# Binder variants against an ABM domain-containing protein

The target was an ABM domain-containing protein from Pseudomonadota.

Target sequence: MIIRSAVLEGEVPEADRAHFDRQMRETVLPAIRRYPGIRDVKLRWAAEQEAGAPPVYVVFDLHFDSLEAMHQALASEIRQEVRQQLGTIMPLFQGRVYHLVMSQDA

Starting binder sequence: MKEHYRELMYRIAKRKSEELAEKALRVMDELERRYGDADLTPDEFYELSYEYVKEQGLDEILETAYNLLNAA

Modelled complex:
């Protein structure tokens, strides 16, 4: 199984935080679930930051059967919708995004 | 989609300085002049704009904006 993790490292100003989180949960996440071939998607919210750890805000974990399935999903028309939803809220995010594409052992 | 890039470029640049934010807006104005009538995907816009944006010294900011739009 392939897991594509999008790590949002940074912060959202307090005044925008409730709106940002709601849009992630209620708009962006449902759109991601419509990617062709996607098996699952989870949001993991930072609960505690240990000393020396990066300031992660939230992580999206997208589950695919293979790298091919992942690339097909990311090339799909659903990708355009996901980008549109992210475009409306990501200006509120102060930080960076990076991806970890990992193979999970059975 | 060009609208999302404009706002992201501006906000990312502004966190560094007002001067850089103003430059980002001028760069985005030029890109709107070049490609405003084209119906570009976000990837096509990134690819077509990259060399000009790099010549202006804003390629890291464009890459940050691109990664934010493509987070998921």
């Amino acid at each position: 199984m392939i897991i594509r993790s999008a790590v949002l490292e940074g912060e959202v100003p307090e005044a925008d935080r409730a709106h940002f989180d709601r849009q992630m949960r209620e708009t962006v996440l449902p759109a991601i679930r419509r990617y062709p071939g996607i098996r699952d998607v989870k949001l993991r919210w930072a609960a505690e930051q240990e000393a020396g750890a990066p300031p992660v805000y939230v992580v999206f974990d997208l589950h695919f059967d293979s790298l091919e399935a992942m690339h097909q999903a990311l090339a799909s028309e659903i990708r355009q919708e996901v980008r549109q939803q992210l475009g409306t809220i990501m200006p509120l995010f102060q930080g960076r995004v990076y991806h970890l594409v990992m193979s999970q052992d059975a | 989609m060009k609208e999302h890039y404009r706002e992201l470029m501006y906000r990312i640049a502004k966190r560094k300085s007002e001067e850089l934010a103003e430059k980002a807006l001028r760069v985005m104005d030029e890109l709107e002049r070049r490609y405003g009538d084209a119906d570009l995907t976000p990837d096509e816009f990134y690819e077509l704009s990259y060399e000009y944006v790099k010549e202006q010294g804003l390629d890291e900011i464009l890459e940050t904006a691109y990664n934010l739009l493509n987070a998921a």

All structures and effects on binding described here were computed by a prediction model, not measured in a laboratory.

1. With binder asparagine 67 changed to valine, leucine 68 to lysine and asparagine 70 to tyrosine, binding was expected to fall far below that of the starting parent sequence. Leu68 had rested against target Met90 and Phe93, while Asn70 had hydrogen-bonded to target Arg79 and Arg83. The mutant could not be placed reliably, but a charge in that greasy patch may have contributed.

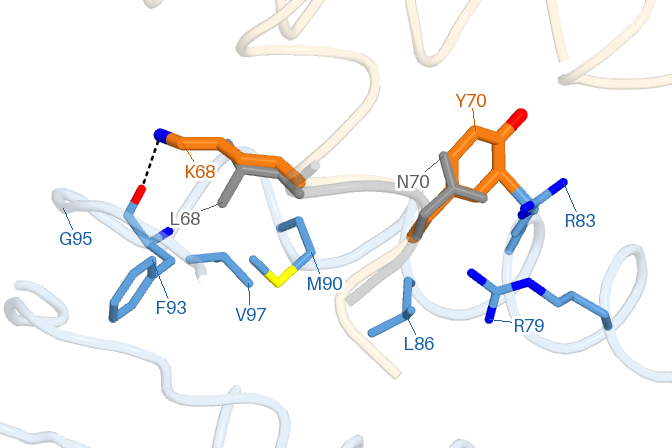
Leucine 68 to lysine and asparagine 70 to tyrosine, with old side chains gray, new ones orange, and target residues including Arg79, Arg83, Met90 and Phe93 blue. The close-ups each come from a single predicted structure, whose polar contacts are dashed; the discussion ignores those that don't recur across predictions.

2. Changing binder asparagine 70 to alanine and alanine 71 to leucine brought a predicted decline. Alanine could not supply asparagine's side-chain hydrogen bonds, and leucine may have fitted poorly where Ala71 had met target Leu86 and Val97. No dependable structure emerged to test either idea.

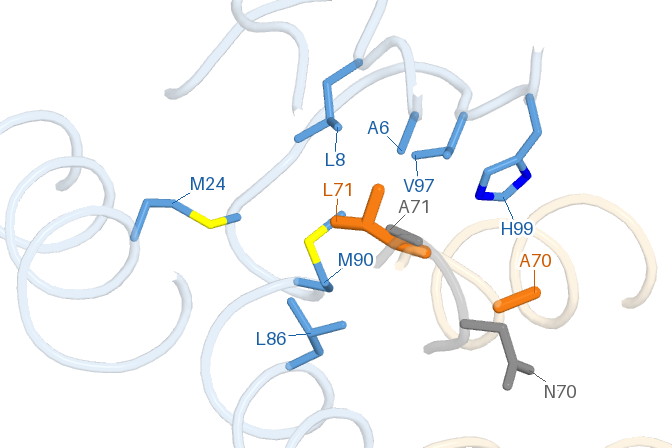
Asparagine 70 to alanine and alanine 71 to leucine, near target Leu86, Val97 and His99.

3. The prediction for binder asparagine 70 to glutamate was essentially no change. Glu70 formed salt bridges with target Arg79 and Arg83 in place of hydrogen bonds. The cost of stripping water from the charges may have offset their attraction, and the parent sequence stayed.

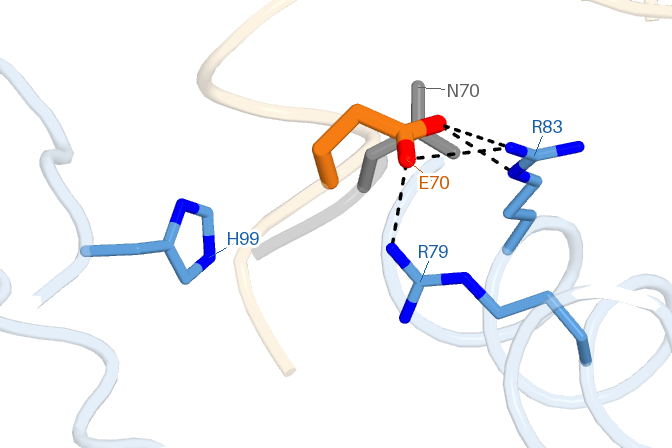
Asparagine 70 to glutamate, with target Arg79, Arg83 and His99.

4. Once binder arginine 15 became asparagine, asparagine 67 phenylalanine and alanine 71 leucine, modelled affinity was lower. Arg15 had leaned on target Gln94, and the other two residues had lain by target Val97. The mutant's placement was uncertain, and no single replacement could be blamed.

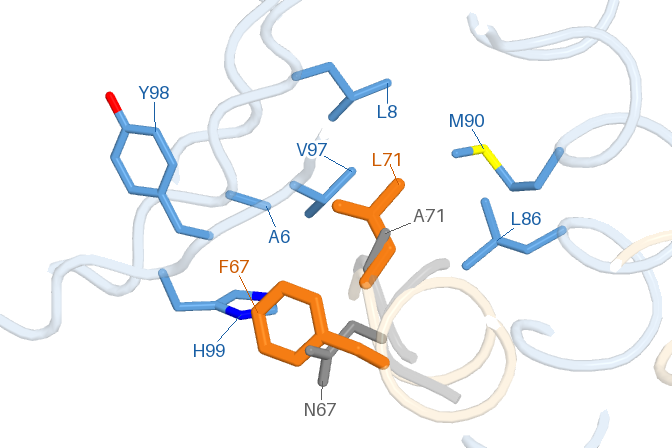
Asparagine 67 to phenylalanine and alanine 71 to leucine, near target Val97, Tyr98 and His99.

5. With binder leucine 8 changed to isoleucine, binding was expected to stay about level. This first-helix residue kept its contact with target Pro91 but lost Met90, suggesting that its reach to the methionine mattered little.

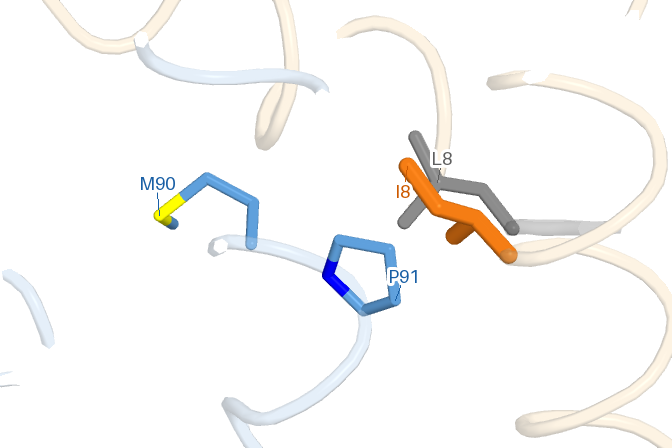
Leucine 8 to isoleucine, beside target Met90 and Pro91.

6. The next mutant changed binder arginine 33 to glutamate, aspartate 37 to glycine and proline 42 to valine. The computed outcome was about the same. Positions 33 and 37 had no lasting target contact, and Val42 simply took over proline's place against target Arg83.

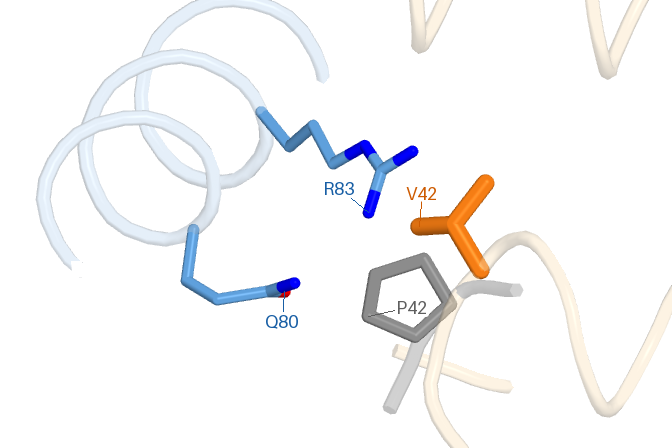
Proline 42 to valine, with target Gln80 and Arg83.

7. The prediction for binder histidine 4 to leucine with arginine 11 to asparagine was a loss. His4 had hydrogen-bonded to target Gln84 and the Gly87 backbone, and Arg11 to the target's Pro91 backbone. Leucine's side chain could make no such bonds, a possible cause, though the new contacts were too uncertain to read.

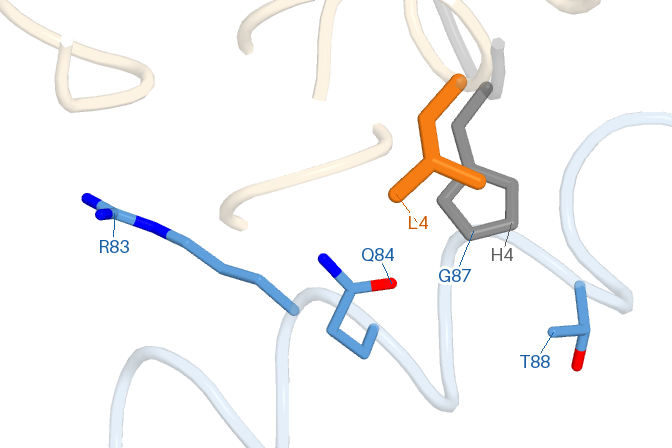
Histidine 4 to leucine, near target Gln84, Gly87 and Thr88.

8. Once binder leucine 68 was changed to phenylalanine, predicted affinity was far higher. From the fourth helix, the ring kept leucine's contacts with target Met90 and Phe93 and extended to Gly95, Arg96 and Val97. Its broad, flat face probably covered this largely nonpolar surface more fully. Binder Arg15 also gained a hydrogen bond to the target's Pro91 backbone. This mutant became the parent sequence.

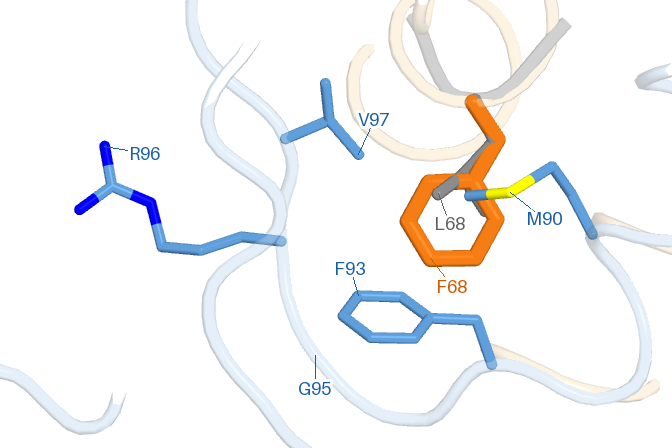
Leucine 68 to phenylalanine, with target Met90, Phe93, Gly95, Arg96 and Val97.

9. With binder arginine 11 changed to glutamine, proline 42 to tyrosine and glutamate 51 to proline, binding was expected to increase. Tyr42, in the third helix, stayed against target Arg83 and added a hydrogen bond to Gln84. Gln11 only grazed target Pro91, and binder Pro51 made no persistent contact. Tyrosine was a plausible contributor but was not tested alone, and all three replacements were carried forward.

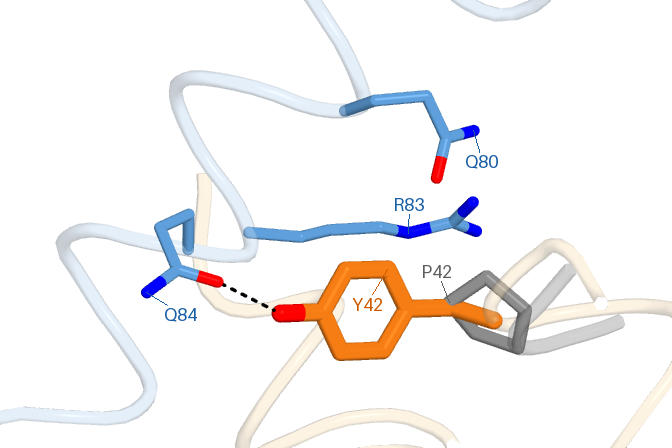
Proline 42 to tyrosine, beside target Gln80, Arg83 and Gln84.

10. Changing binder alanine 71 to leucine and alanine 72 to tryptophan brought a steep predicted decline. The terminal Ala72 had nestled against target Ile32 and Phe60, its backbone bonded to Tyr35 and Arg79. Tryptophan may have overcrowded that site, although no trustworthy arrangement of the complex was found.

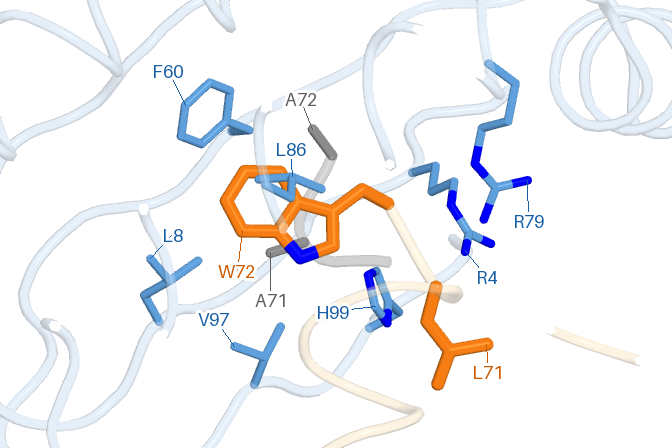
Alanine 71 to leucine and alanine 72 to tryptophan, near target Phe60, Arg79 and Leu86.

11. The prediction for binder glutamate 3 to leucine with glutamine 11 to valine was no real change. Leu3 gave up a hydrogen bond to target Gln84, while Val11 settled against target Pro91. These effects may have cancelled, or both may have been small.

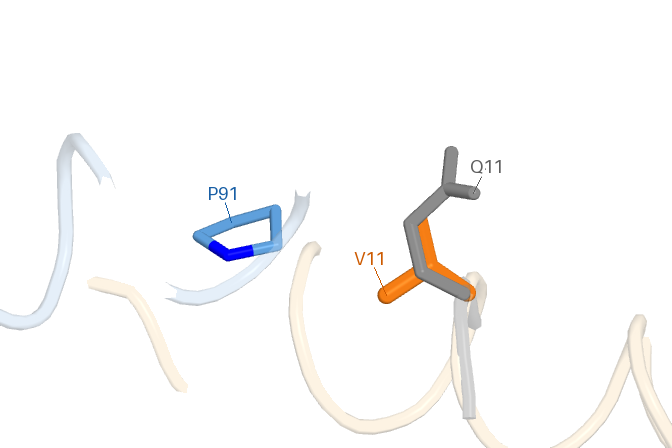
Glutamine 11 to valine, beside target Pro91.

12. Once binder asparagine 70 was changed to tyrosine and alanine 72 to arginine, computed affinity was far lower. Tyr70 lost the side-chain hydrogen bonds to target Arg79 and Arg83. Arg72 lay among the target's nonpolar Ala6, Ile32, Phe60 and Leu86, where burying a charge was probably costly despite the added contact.

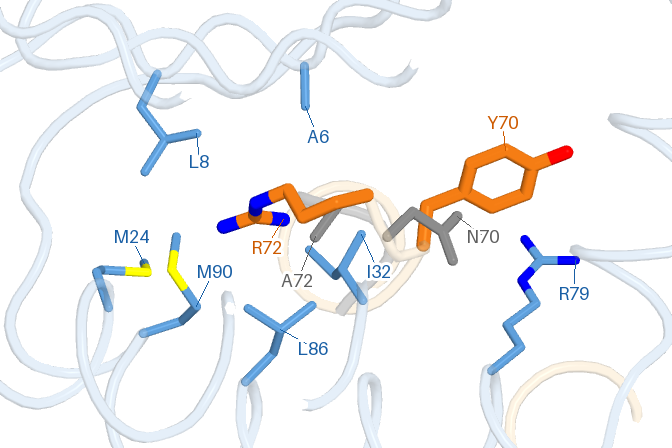
Asparagine 70 to tyrosine and alanine 72 to arginine, with target Ala6, Ile32, Arg79 and Leu86.

13. With binder tyrosine 42 changed to tryptophan, asparagine 67 to leucine and alanine 72 to valine, binding was expected to hold roughly steady. Trp42 lay against target Arg83 and Gln84 without tyrosine's hydrogen bond, and Leu67 only brushed the target. Val72 kept alanine's contacts and reached target Leu86, suggesting room for a modest nonpolar side chain. None was kept.

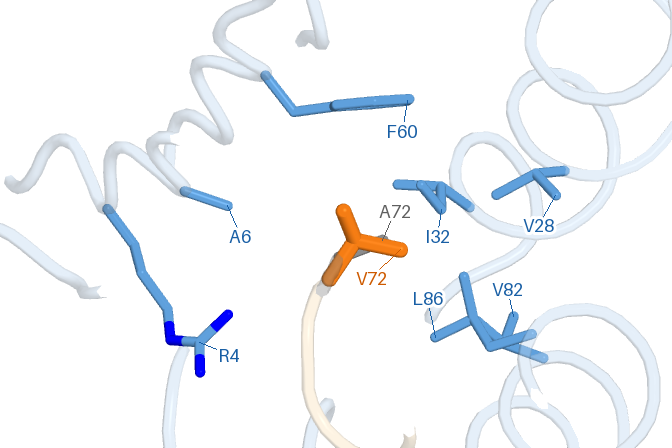
Alanine 72 to valine, among target Ile32, Phe60 and Leu86.

14. Changing binder glutamate 3 to aspartate left predicted binding much as it was. The shorter side chain lost its hydrogen bond to target Gln84, as did binder His4 and Tyr42, so those bonds appeared dispensable.

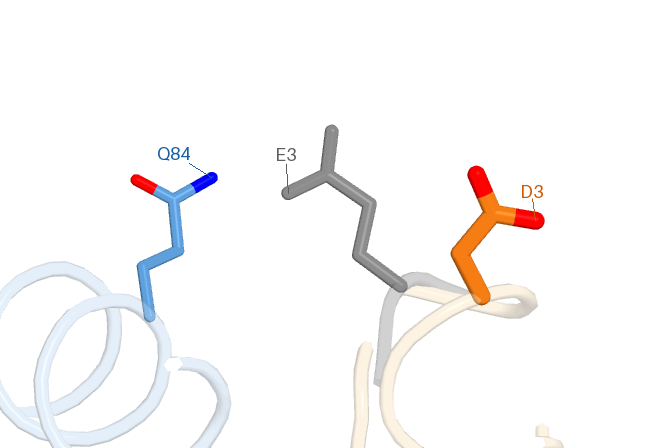
Glutamate 3 to aspartate, with target Gln84.

15. The prediction for binder phenylalanine 68 to tyrosine was no appreciable change. The ring kept most of its contacts, and hydrogen bonds formed to the backbone of target Phe93 and Gly95. These perhaps only repaid the cost of taking the hydroxyl out of water. Phe68 stayed.

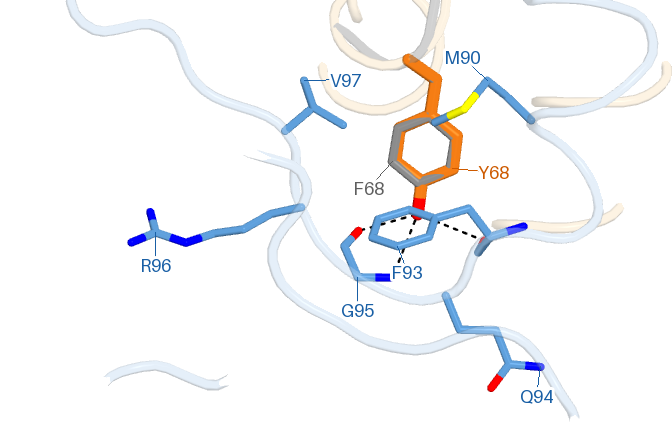
Phenylalanine 68 to tyrosine, near target Met90, Phe93, Gly95 and Val97.

16. Once binder aspartate 37 was changed to glycine and tyrosine 66 to lysine, modelled affinity was about unchanged. Tyr66 had only skimmed target Arg83, and neither new residue held a contact, so there was probably little to lose.

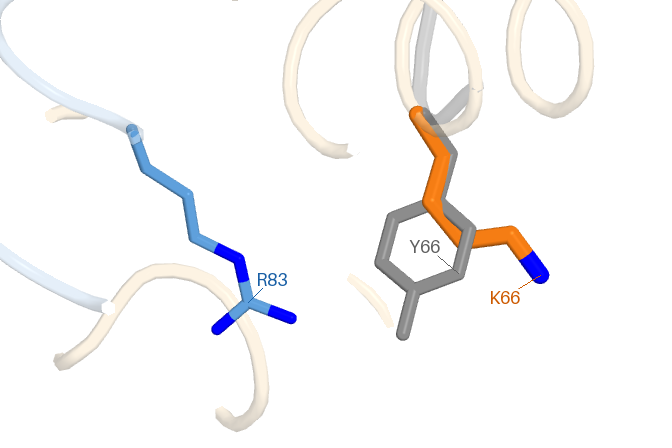
Tyrosine 66 to lysine, with target Arg83.

17. With binder histidine 4 changed to glutamine and arginine 15 to asparagine, binding was expected to remain near that of the parent sequence. Gln4 still touched target Gln84 and Gly87 and bonded to the Gln84 backbone. Asn15 stayed against target Gln94 but lost the bonds to the Pro91 and Phe93 backbone, which seemed not to be essential.

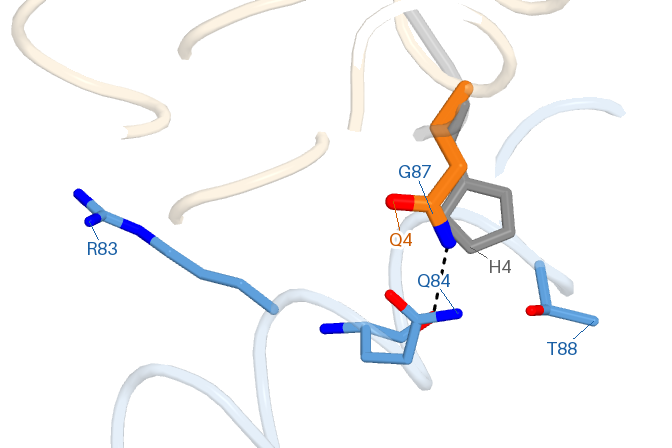
Histidine 4 to glutamine, beside target Gln84, Gly87 and Thr88.

18. Changing binder asparagine 67 to aspartate and alanine 71 to tyrosine brought a predicted improvement. Tyr71 kept contact with target Leu86 and Val97, reached Ala6, Val7, Leu8, Met24 and Phe60, and hydrogen-bonded to the Ala6 backbone. Asp67, like asparagine, scarcely met target Val97. A ring with a polar tip may have suited this pocket in a way leucine did not, though neither was tested alone. Both replacements were kept.

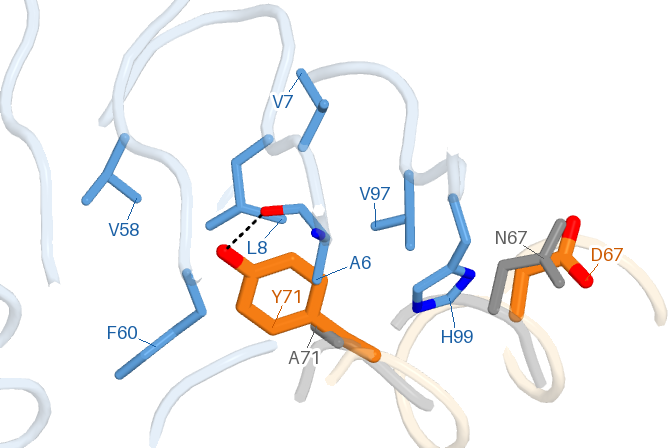
Asparagine 67 to aspartate and alanine 71 to tyrosine, with target Ala6, Leu8, Phe60 and Val97.

That mutant was the best design overall, carrying Gln11, Tyr42, Pro51, Asp67, Phe68 and Tyr71. Its interface was modelled with confidence, and its predicted binding was far better than at the start.

Final binder sequence: MKEHYRELMYQIAKRKSEELAEKALRVMDELERRYGDADLTYDEFYELSYPYVKEQGLDEILETAYDFLNYA

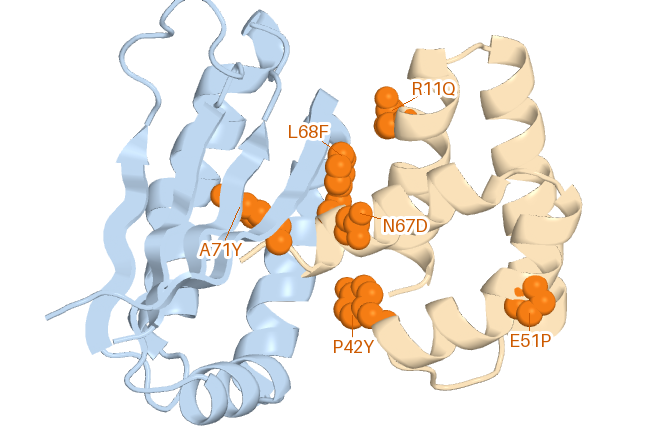
The final complex, with the target pale blue, the binder pale orange and side chains that differ from the start as orange spheres.

The predictions favored aromatic residues near the binder's C terminus: phenylalanine or tyrosine at 68 over target Met90, Phe93 and Val97 and, less certainly, tyrosine at 71 reaching toward target Ala6. They also favored asparagine or glutamate at binder position 70, facing target Arg79 and Arg83, and a small nonpolar residue at 72. Supporting contacts came from a polar residue at binder position 4, an aliphatic one at 8, tyrosine or tryptophan at 42, and Asp43 paired with target Arg83. The binder residues to avoid, all seen only in combined replacements, were a positive charge at 68 or 72, tryptophan at 72, leucine at 71, and alanine or tyrosine at 70.